# Reading substitutions in a minibinder against LexA

The target is the repressor LexA from Gammaproteobacteria.

Target sequence: MNEPHPLPPRQAAALAAIERHFERHTAMPTVRELAQALDCSVRAAAELIEKLVQRGALYKVPGVSRGLRLTTPPAPRLRLPLVGRIAAGRPILAADQVEDRLEVDPGLFRPRPDWLFRVQGWSMRNLGVLPGDLVGVREDPDPSPGAVVAALVPDPHTGDRLLTLKRYRRRGGQVVLLSEHDDQVEYAPQVYAPDAVQLIGVYAGLIRPVTVP

Starting minibinder: RRRRDDDEDEEFRRRMRKLFFKSLEKLLEDPGEKGVKKIKKFLKAVAAYLSVDEDNDFKAEMKKEFKKMIKESKFSKKDVDELMEFIKKLLQ

A model of the two together, with the target as the first chain:
């Protein structure tokens, strides 16, 4: 059992702020960022850092720019909105469109997503994306052709917009959205004029919630 | 007008061709009136795709392979003749 050696209150607050920043960004804060988080001067934040190094809560890697490290880093966490409903002409993250918020490890996603949405179909089955999956999206209104994208397309039943995951291609000035599915009869290619569809961002990975009976 | 994009497009076209033929192969397992309707729906989807991403080699390959596959199928001669005329008009 390690001997308790409590940090003074200001040093404990500084360490907690550093840990929170690392947990959310997978990176150490700058001295300025720490000063802002603690509502103190940059000089005061730098002194707290040096004291934390003296106490062994932080260490410096010699000869490395930005070489400050946590001795015991927390696991990184990212809190993502889960988008459920998307209405035309509203921001994706409008309050009535966010149905939940989930903490996730950002290391599970590439790129780091901005939000999640629940998949409602089979169109991307060949990529292992199934109904009920929570898909991460990194917002990018101009994704590279060939990417898997989240796009808002017209819903033929309601006239509203439907958020969907598709393979994106561009051909002859048109947007081509392709399903990754063996059944190209039901999940046929879709061709849109550029102004008839909105590219929201790129697919970043998924989480599959399961309920064990 | 860049030809480097043509190499990436060719790989993409090869993958799409494979998916289309896999879908067609499964459709040919179920002959009869419902099978004819499903094949026509599929061929219309292929034609819509090809109206944007023109590929005359694939149009010719599709007609050739469809003819080979439908002749080896359990579809009646009448249905084979009907579908061959349909694809000929559709991929003209």
């Amino acid at each position: 059992m390690n001997e308790p050696h409590p940090l003074p209150p200001r040093q404990a607050a500084a360490l907690a702020a550093i840990e929170r920043h690392f947990e959310r960004h997978t990176a150490m804060p700058t001295v300025r960022e720490l000063a802002q988080a603690l509502d103190c001067s940059v000089r005061a934040a730098a002194e707290l850092i040096e004291k934390l190094v003296q106490r062994g809560a932080l260490y410096k890697v010699p000869g490395v720019s930005r070489g400050l490290r946590l001795t015991t880093p927390p696991a990184p966490r990212l809190r993502l909105p889960l988008v459920g409903r998307i209405a035309a002409g509203r921001p994706i993250l409008a309050a009535d469109q966010v149905e939940d918020r989930l903490e996730v490890d950002p290391g599970l996603f590439r790129p780091r997503p901005d939000w999640l949405f629940r998949v409602q179909g089979w169109s991307m089955r060949n990529l292992g994306v199934l109904p009920g999956d929570l898909v991460g999206v990194r917002e990018d209104p101009d994704p590279s052709p060939g990417a898997v994208v989240a796009a808002l397309v017209p819903d033929p039943h309601t006239g509203d917009r439907l958020l969907t995951l598709k393979r994106y291609r561009r051909r002859g000035g048109q947007v081509v959205l392709l399903s990754e599915h063996d059944d190209q009869v039901e999940y046929a290619p879709q061709v849109y004029a550029p102004d008839a569809v909105q590219l929201i961002g790129v697919y970043a990975g998924l989480i599959r919630p399961v309920t064990v009976p | 007008r860049r030809r480097r994009d043509d190499d990436e497009d060719e790989e993409f076209r090869r993958r799409m061709r494979k998916l289309f033929f896999k879908s067609l192969e499964k459709l040919l397992e179920d002959p009869g009136e419902k099978g004819v309707k499903k094949i026509k729906k599929f061929l219309k989807a292929v034609a819509a795709y090809l109206s944007v991403d023109e590929d005359n080699d694939f149009k010719a390959e599709m007609k050739k392979e469809f003819k080979k596959m439908i002749k080896e199928s359990k579809f009646s001669k009448k249905d084979v003749d009907e579908l061959m005329e349909f694809i000929k008009k559709l991929l003209q």

All structures and binding effects described here are computed predictions rather than measurements.

## 1. D5F/K22G

In the binder's first helix, D5 has no lasting target contact, while K22 forms a salt bridge with LexA's D182. How does D5F/K22G compare with the reference, the best design so far and here the starting one?

The pair is predicted to be tolerated, and the reference stays. Neither new residue holds a contact, so the bridge appears dispensable.

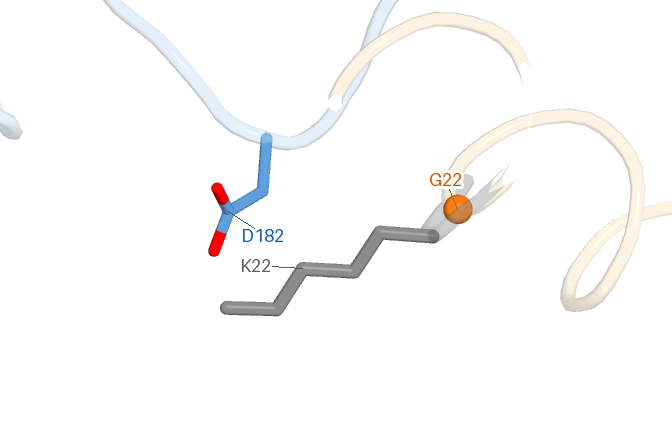
K22G is shown near D182, with the old side chain gray, the new one orange and target residues blue. Throughout, dashed lines are the polar contacts of just the one model drawn; a bond that most other predictions lack is treated as absent in the text.

## 2. M16P

Binder M16, in helix 1, rests against L178 on a target strand. What does proline do here?

The mutant underperforms in silico. The model cannot place it reliably, perhaps because proline both shortens the hydrophobic side chain and removes a backbone hydrogen bond from the helix.

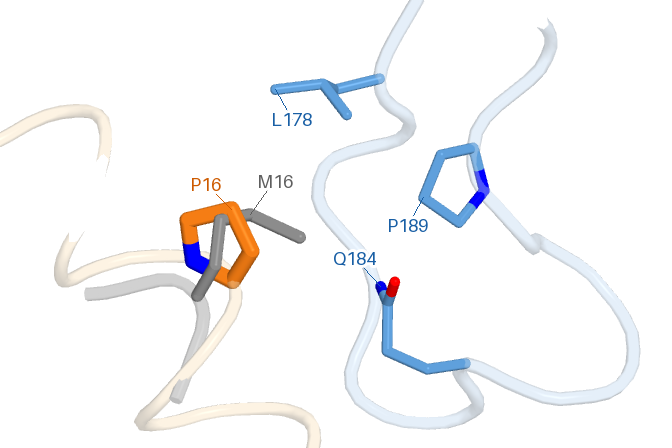
M16P is shown with target L178, Q184 and P189.

## 3. Y49F/V52A

In helix 2, Y49 touches target P189, and V52 lies against target R171, Q174 and V191. What follows from Y49F/V52A?

This mutant outperforms the reference in silico and replaces it. F49 reaches target V176 and L178 as well as P189. A52 makes a backbone-to-backbone hydrogen bond with target G172, which binder E54 now touches too. Losing the hydroxyl may suit the nonpolar patch, and alanine may allow a closer approach, but neither substitution can be credited alone.

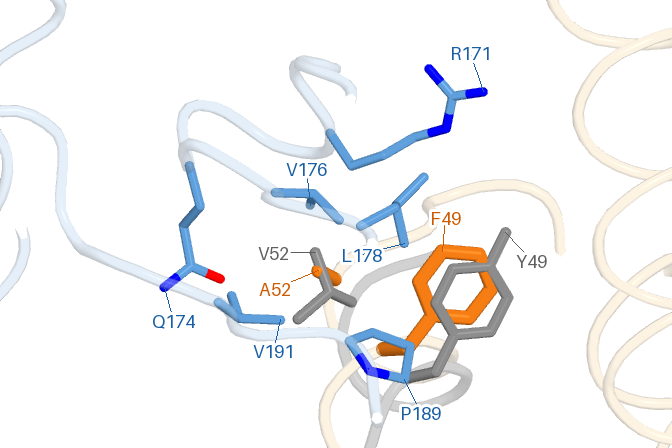
Y49F and V52A are shown with target R171, Q174, V176, L178, P189 and V191.

## 4. F20Y

The ring of F20, in helix 1, sits against Q184 and P189 in a target loop. How does tyrosine compare?

By the model, this mutant is less likely to bind. Y20 keeps both partners and binder D9 gains a salt bridge to target R169, but binder S23 and E54 lose their packing against target Q184 and G172, respectively. Accommodating the hydroxyl may shift the binder.

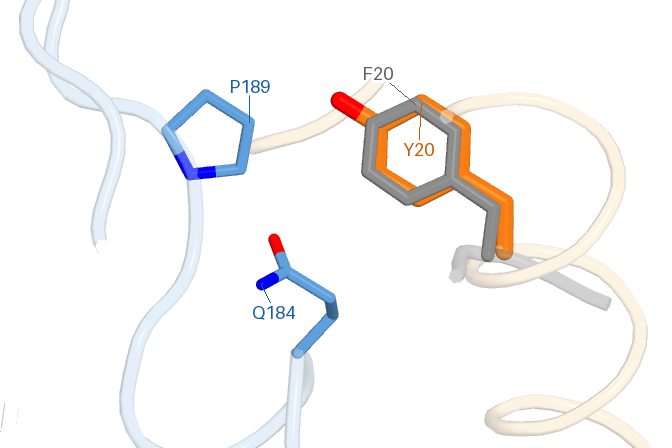
F20Y is shown with target Q184 and P189.

## 5. E54G

E54, in a binder loop, leans on target G172. What happens when it becomes glycine?

The prediction is essentially unchanged, and the reference is kept. G54 has no persistent partner, which suggests that this contact contributes little.

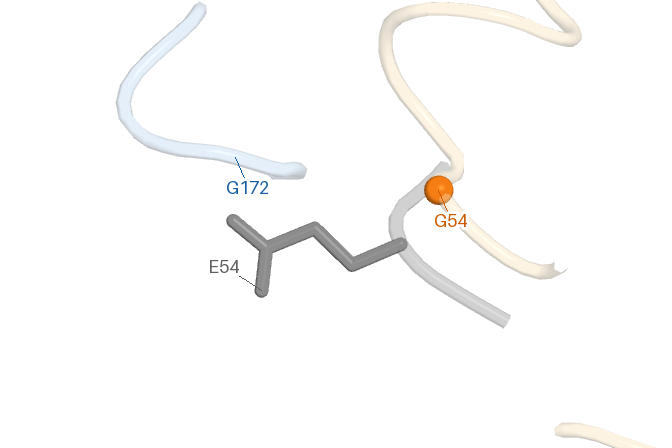
E54G is shown beside target G172.

## 6. R15K/K22Y

In helix 1, R15 lies near the similarly charged target R167, and K22 pairs with target D182. How does R15K/K22Y fare?

Both substitutions together are predicted to be tolerated, without displacing the reference. K15 forms a salt bridge with target E180, Y22 rests against D182, and binder A52 picks up target Q174. Trading one bridge for another may leave little net difference.

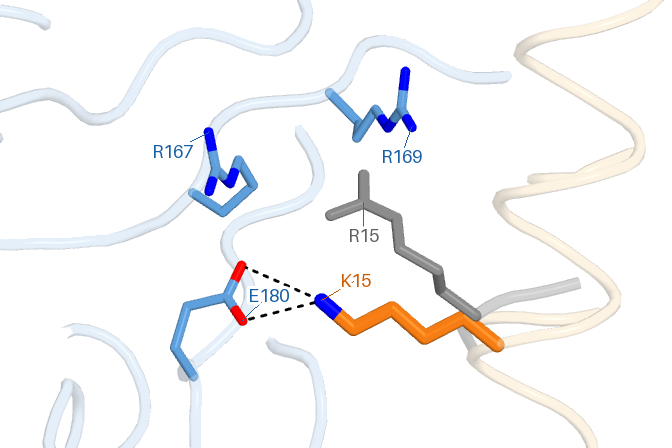
R15K is shown with target R167, R169 and E180.

## 7. R15I/L19I

Binder R15 sits close to target R167, and L19, a helical turn along, touches target Q184. What if both become isoleucine?

The combination is predicted to be severely damaging, and no dependable binding arrangement emerges. Isoleucine branches close to the backbone and may fit poorly at either site, but the two effects cannot be separated.

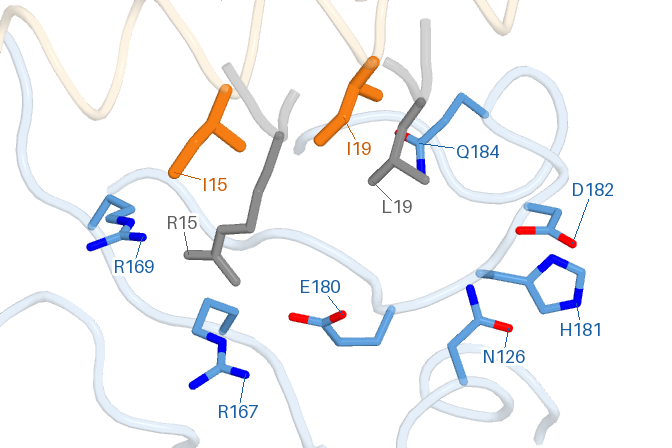
R15I and L19I are shown with target residues including R167, E180, D182 and Q184.

## 8. F12Y/F49D

F12, in helix 1, contacts target R169, R171 and L178, while F49 covers target V176, L178 and P189. What is the effect of F12Y/F49D?

The mutant underperforms greatly in silico, and its position on LexA is uncertain. Putting a charge against a hydrophobic patch is a plausible cause, although the hydroxyl at position 12 may contribute.

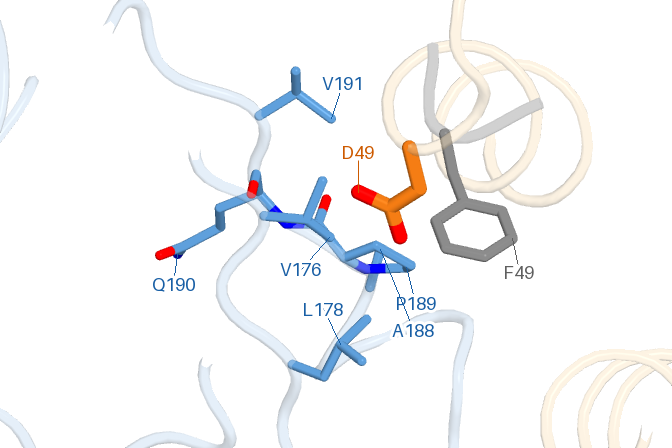
F49D, laid onto the reference's pose, is shown with target residues including V176, L178 and P189.

## 9. F12A/L19T

Binder F12 lies against target L178 and two arginines, and binder L19 against target Q184. What do alanine and threonine do in their places?

The model finds this mutant much less likely to bind and settles on no clear complex. Both substitutions remove nonpolar surface from helix 1, so either or both could be responsible.

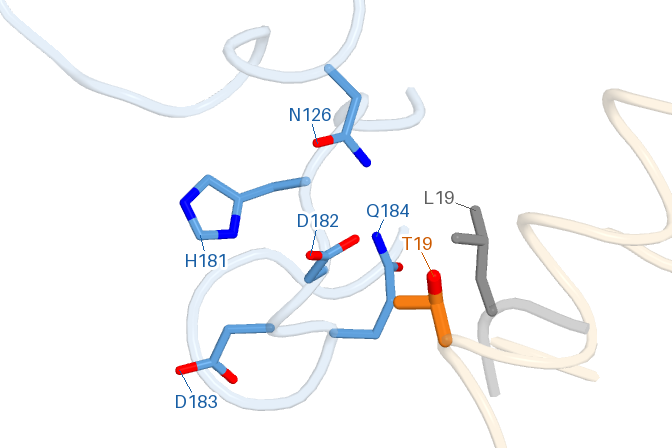
L19T is shown with target residues including H181, D182 and Q184.

## 10. F20V

Binder F20 meets target Q184 and P189. How does valine perform there?

It is predicted to be highly damaging, leaving the binder without a convincing placement. Valine is hydrophobic but probably too short to replace the ring. Together with F20Y, this suggests a site sensitive to both size and polarity.

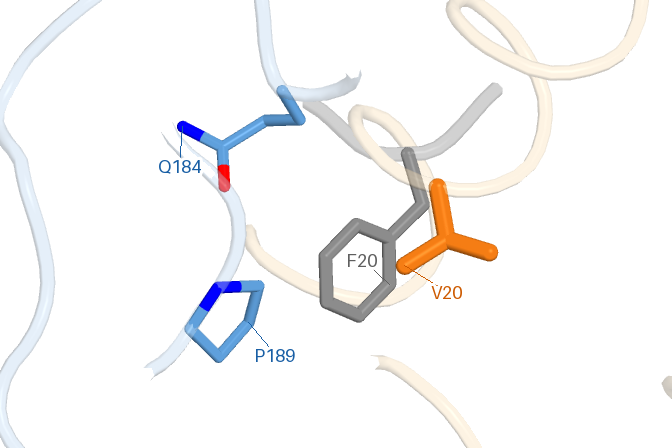
F20V is shown with target Q184 and P189.

## 11. F12S

Binder F12 touches target R169, R171 and L178. What happens with serine as the only substitution?

In silico, the mutant falls far below the reference and cannot be positioned with confidence. A change at position 12 is therefore enough by itself. The ring probably supplies a broad surface for the leucine and the arginine side chains, which serine cannot offer.

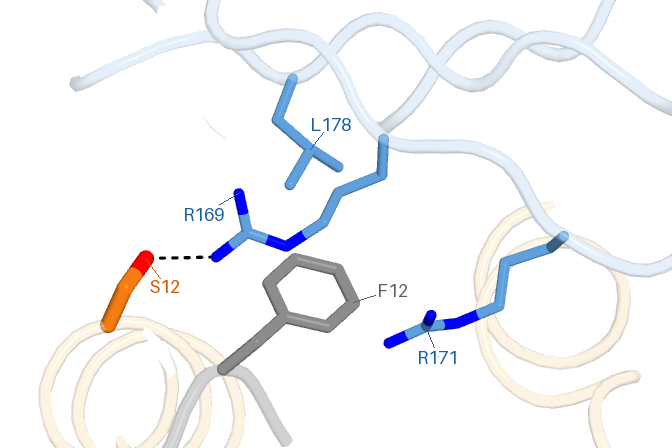
F12S is shown with target R169, R171 and L178.

## 12. F12L/L19F

With binder F12 against target R169, R171 and L178, and binder L19 against target Q184, what comes of swapping the two side chains?

The swap is predicted to be very damaging, with no trustworthy bound structure. Composition is unchanged, so shape and placement seem to matter: leucine may underfill one site, or phenylalanine may crowd the other.

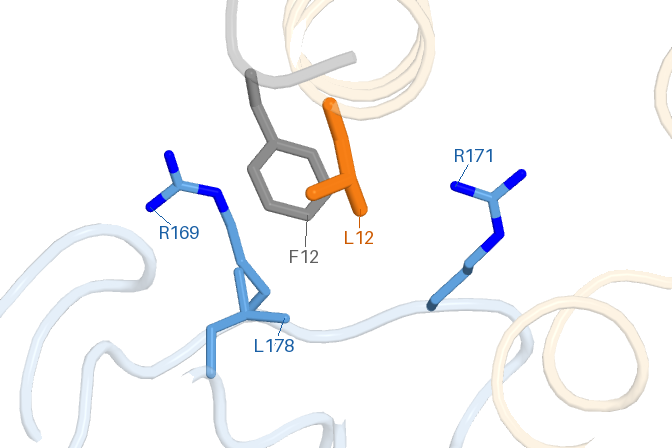
F12L is shown with target R169, R171 and L178.

## 13. R15P

Binder R15 is a neighbor of the positive target R167. How does proline change the prediction?

The mutant is less likely to bind, by the model. P15 makes no stable contact, and binder E54 loses target G172. The like-charge pairing is gone, but distortion of helix 1 probably outweighs any relief.

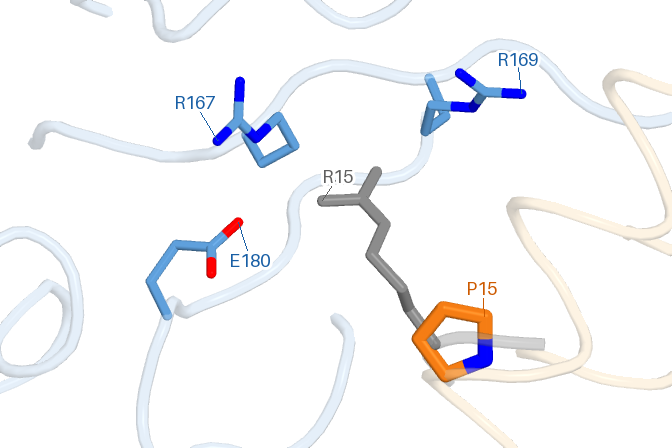
R15P is shown with target R167, R169 and E180.

## 14. A52I

The backbone of binder A52 hydrogen-bonds to that of target G172. What does isoleucine do at this position?

It underperforms alanine in silico, and the bound arrangement becomes doubtful. A bulky, branched side chain may hold helix 2 away from the target loop, consistent with the earlier gain when valine was replaced alongside Y49F.

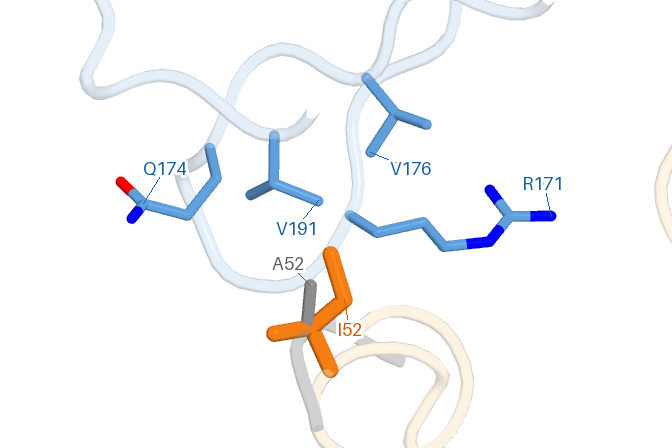
A52I is shown with target R171, Q174, V176 and V191.

## 15. D9E

D9, in helix 1, forms a salt bridge with target R171. What difference does one more methylene make?

The substitution is predicted to be advantageous, and this mutant becomes the reference. E9 pairs with both R169 and R171 of the target. The longer side chain probably carries the same charge to a better spot between them.

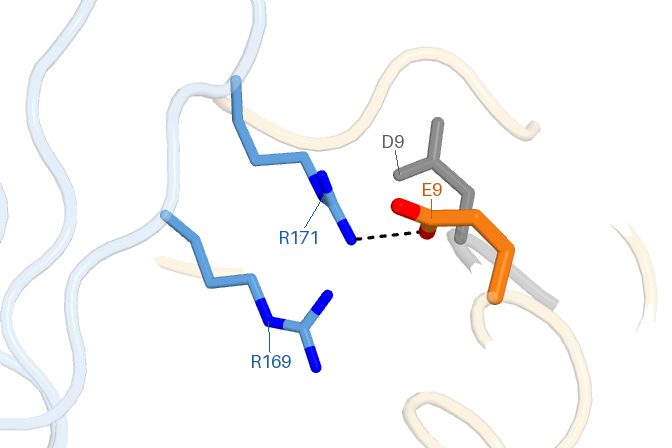
D9E is shown with target R169 and R171.

## 16. A45M/F49D

In helix 2, A45 only grazes target A188, while F49 lies across target V176, L178 and P189. How does A45M/F49D compare?

The mutant is far less likely to bind, by the model, which finds no reliable way to seat it. Both mutants containing F49D fare very poorly, making the charge a likely cause, though crowding by methionine cannot be excluded.

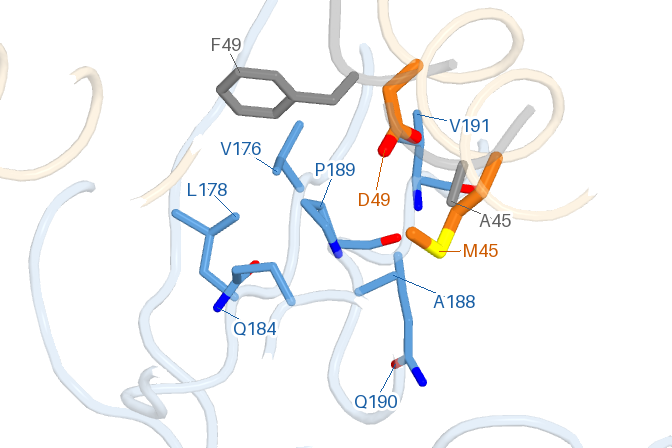
A45M and F49D, laid onto the reference's pose, are shown with target residues including V176, L178, A188 and P189.

## 17. D53E

D53, in helix 2, touches target R171 and forms a salt bridge with it. What follows when it becomes glutamate?

This mutant outperforms the reference by a wide margin in silico and takes its place. E53 bridges to target R169 instead, binder A52 gains target V191, and binder F12 loses R171. The extra reach may let the helices settle more favorably against the strands.

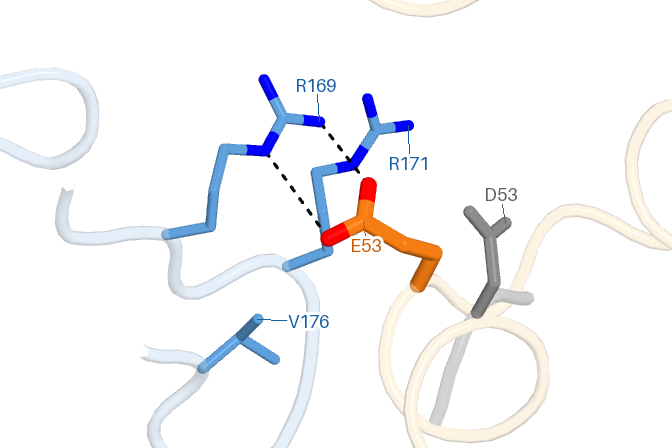
D53E is shown with target R169, R171 and V176.

## 18. M16W

Binder M16 contacts target L178. What is the effect of tryptophan?

It is predicted to be tolerated, and the reference stands. W16 keeps L178 and adds target E180, while binder L19 loses target Q184. There seems to be room for the ring, with gain and loss roughly balancing.

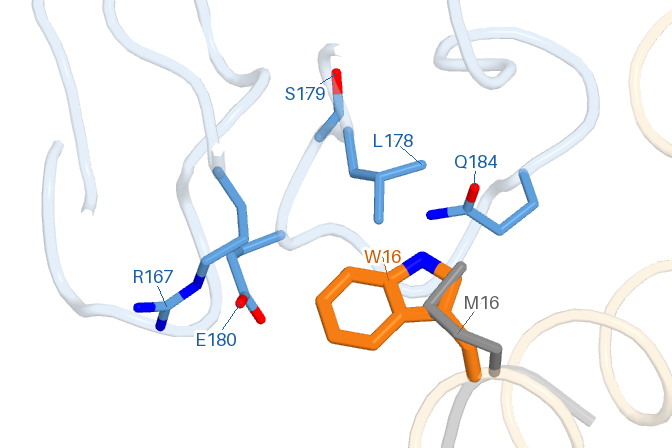
M16W is shown with target residues including L178, E180 and Q184.

## What LexA asks of a binder

The best design is mutant 17, which carries D9E/Y49F/V52A/D53E. It greatly outperforms the starting design in silico, and its interface is predicted with confidence.

Final sequence: RRRRDDDEEEEFRRRMRKLFFKSLEKLLEDPGEKGVKKIKKFLKAVAAFLSAEEDNDFKAEMKKEFKKMIKESKFSKKDVDELMEFIKKLLQ

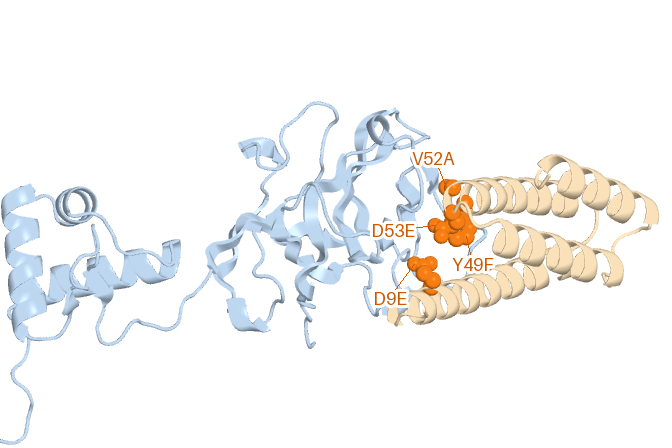
The final complex shows LexA in pale blue and the binder in pale orange, with side chains that differ from the start as orange spheres.

The predictions favor a nonpolar center on the binder, with phenylalanine at 12 against target R169 and L178, at 20 against target Q184 and P189, and at 49 against target V176, L178 and P189. Binder position 16 accepts methionine or tryptophan, while 52 appears best kept small. Leucine is the safest choice at 19, although it was never changed alone.

Beside this center, the model favors glutamate over aspartate at binder positions 9 and 53, facing the target's R169 and R171. Binder S23, which hydrogen-bonds to the backbone of target D182 and Q184, and binder L27 and F42, which contact target V185, also line the interface but remain untested. Binder positions 5, 22 and 54 appear permissive.

The predictions argue against proline at 15 or 16 in helix 1, shrinking the rings at 12 or 20, adding a hydroxyl at 20, placing isoleucine at 52 and, probably, putting a negative charge at 49.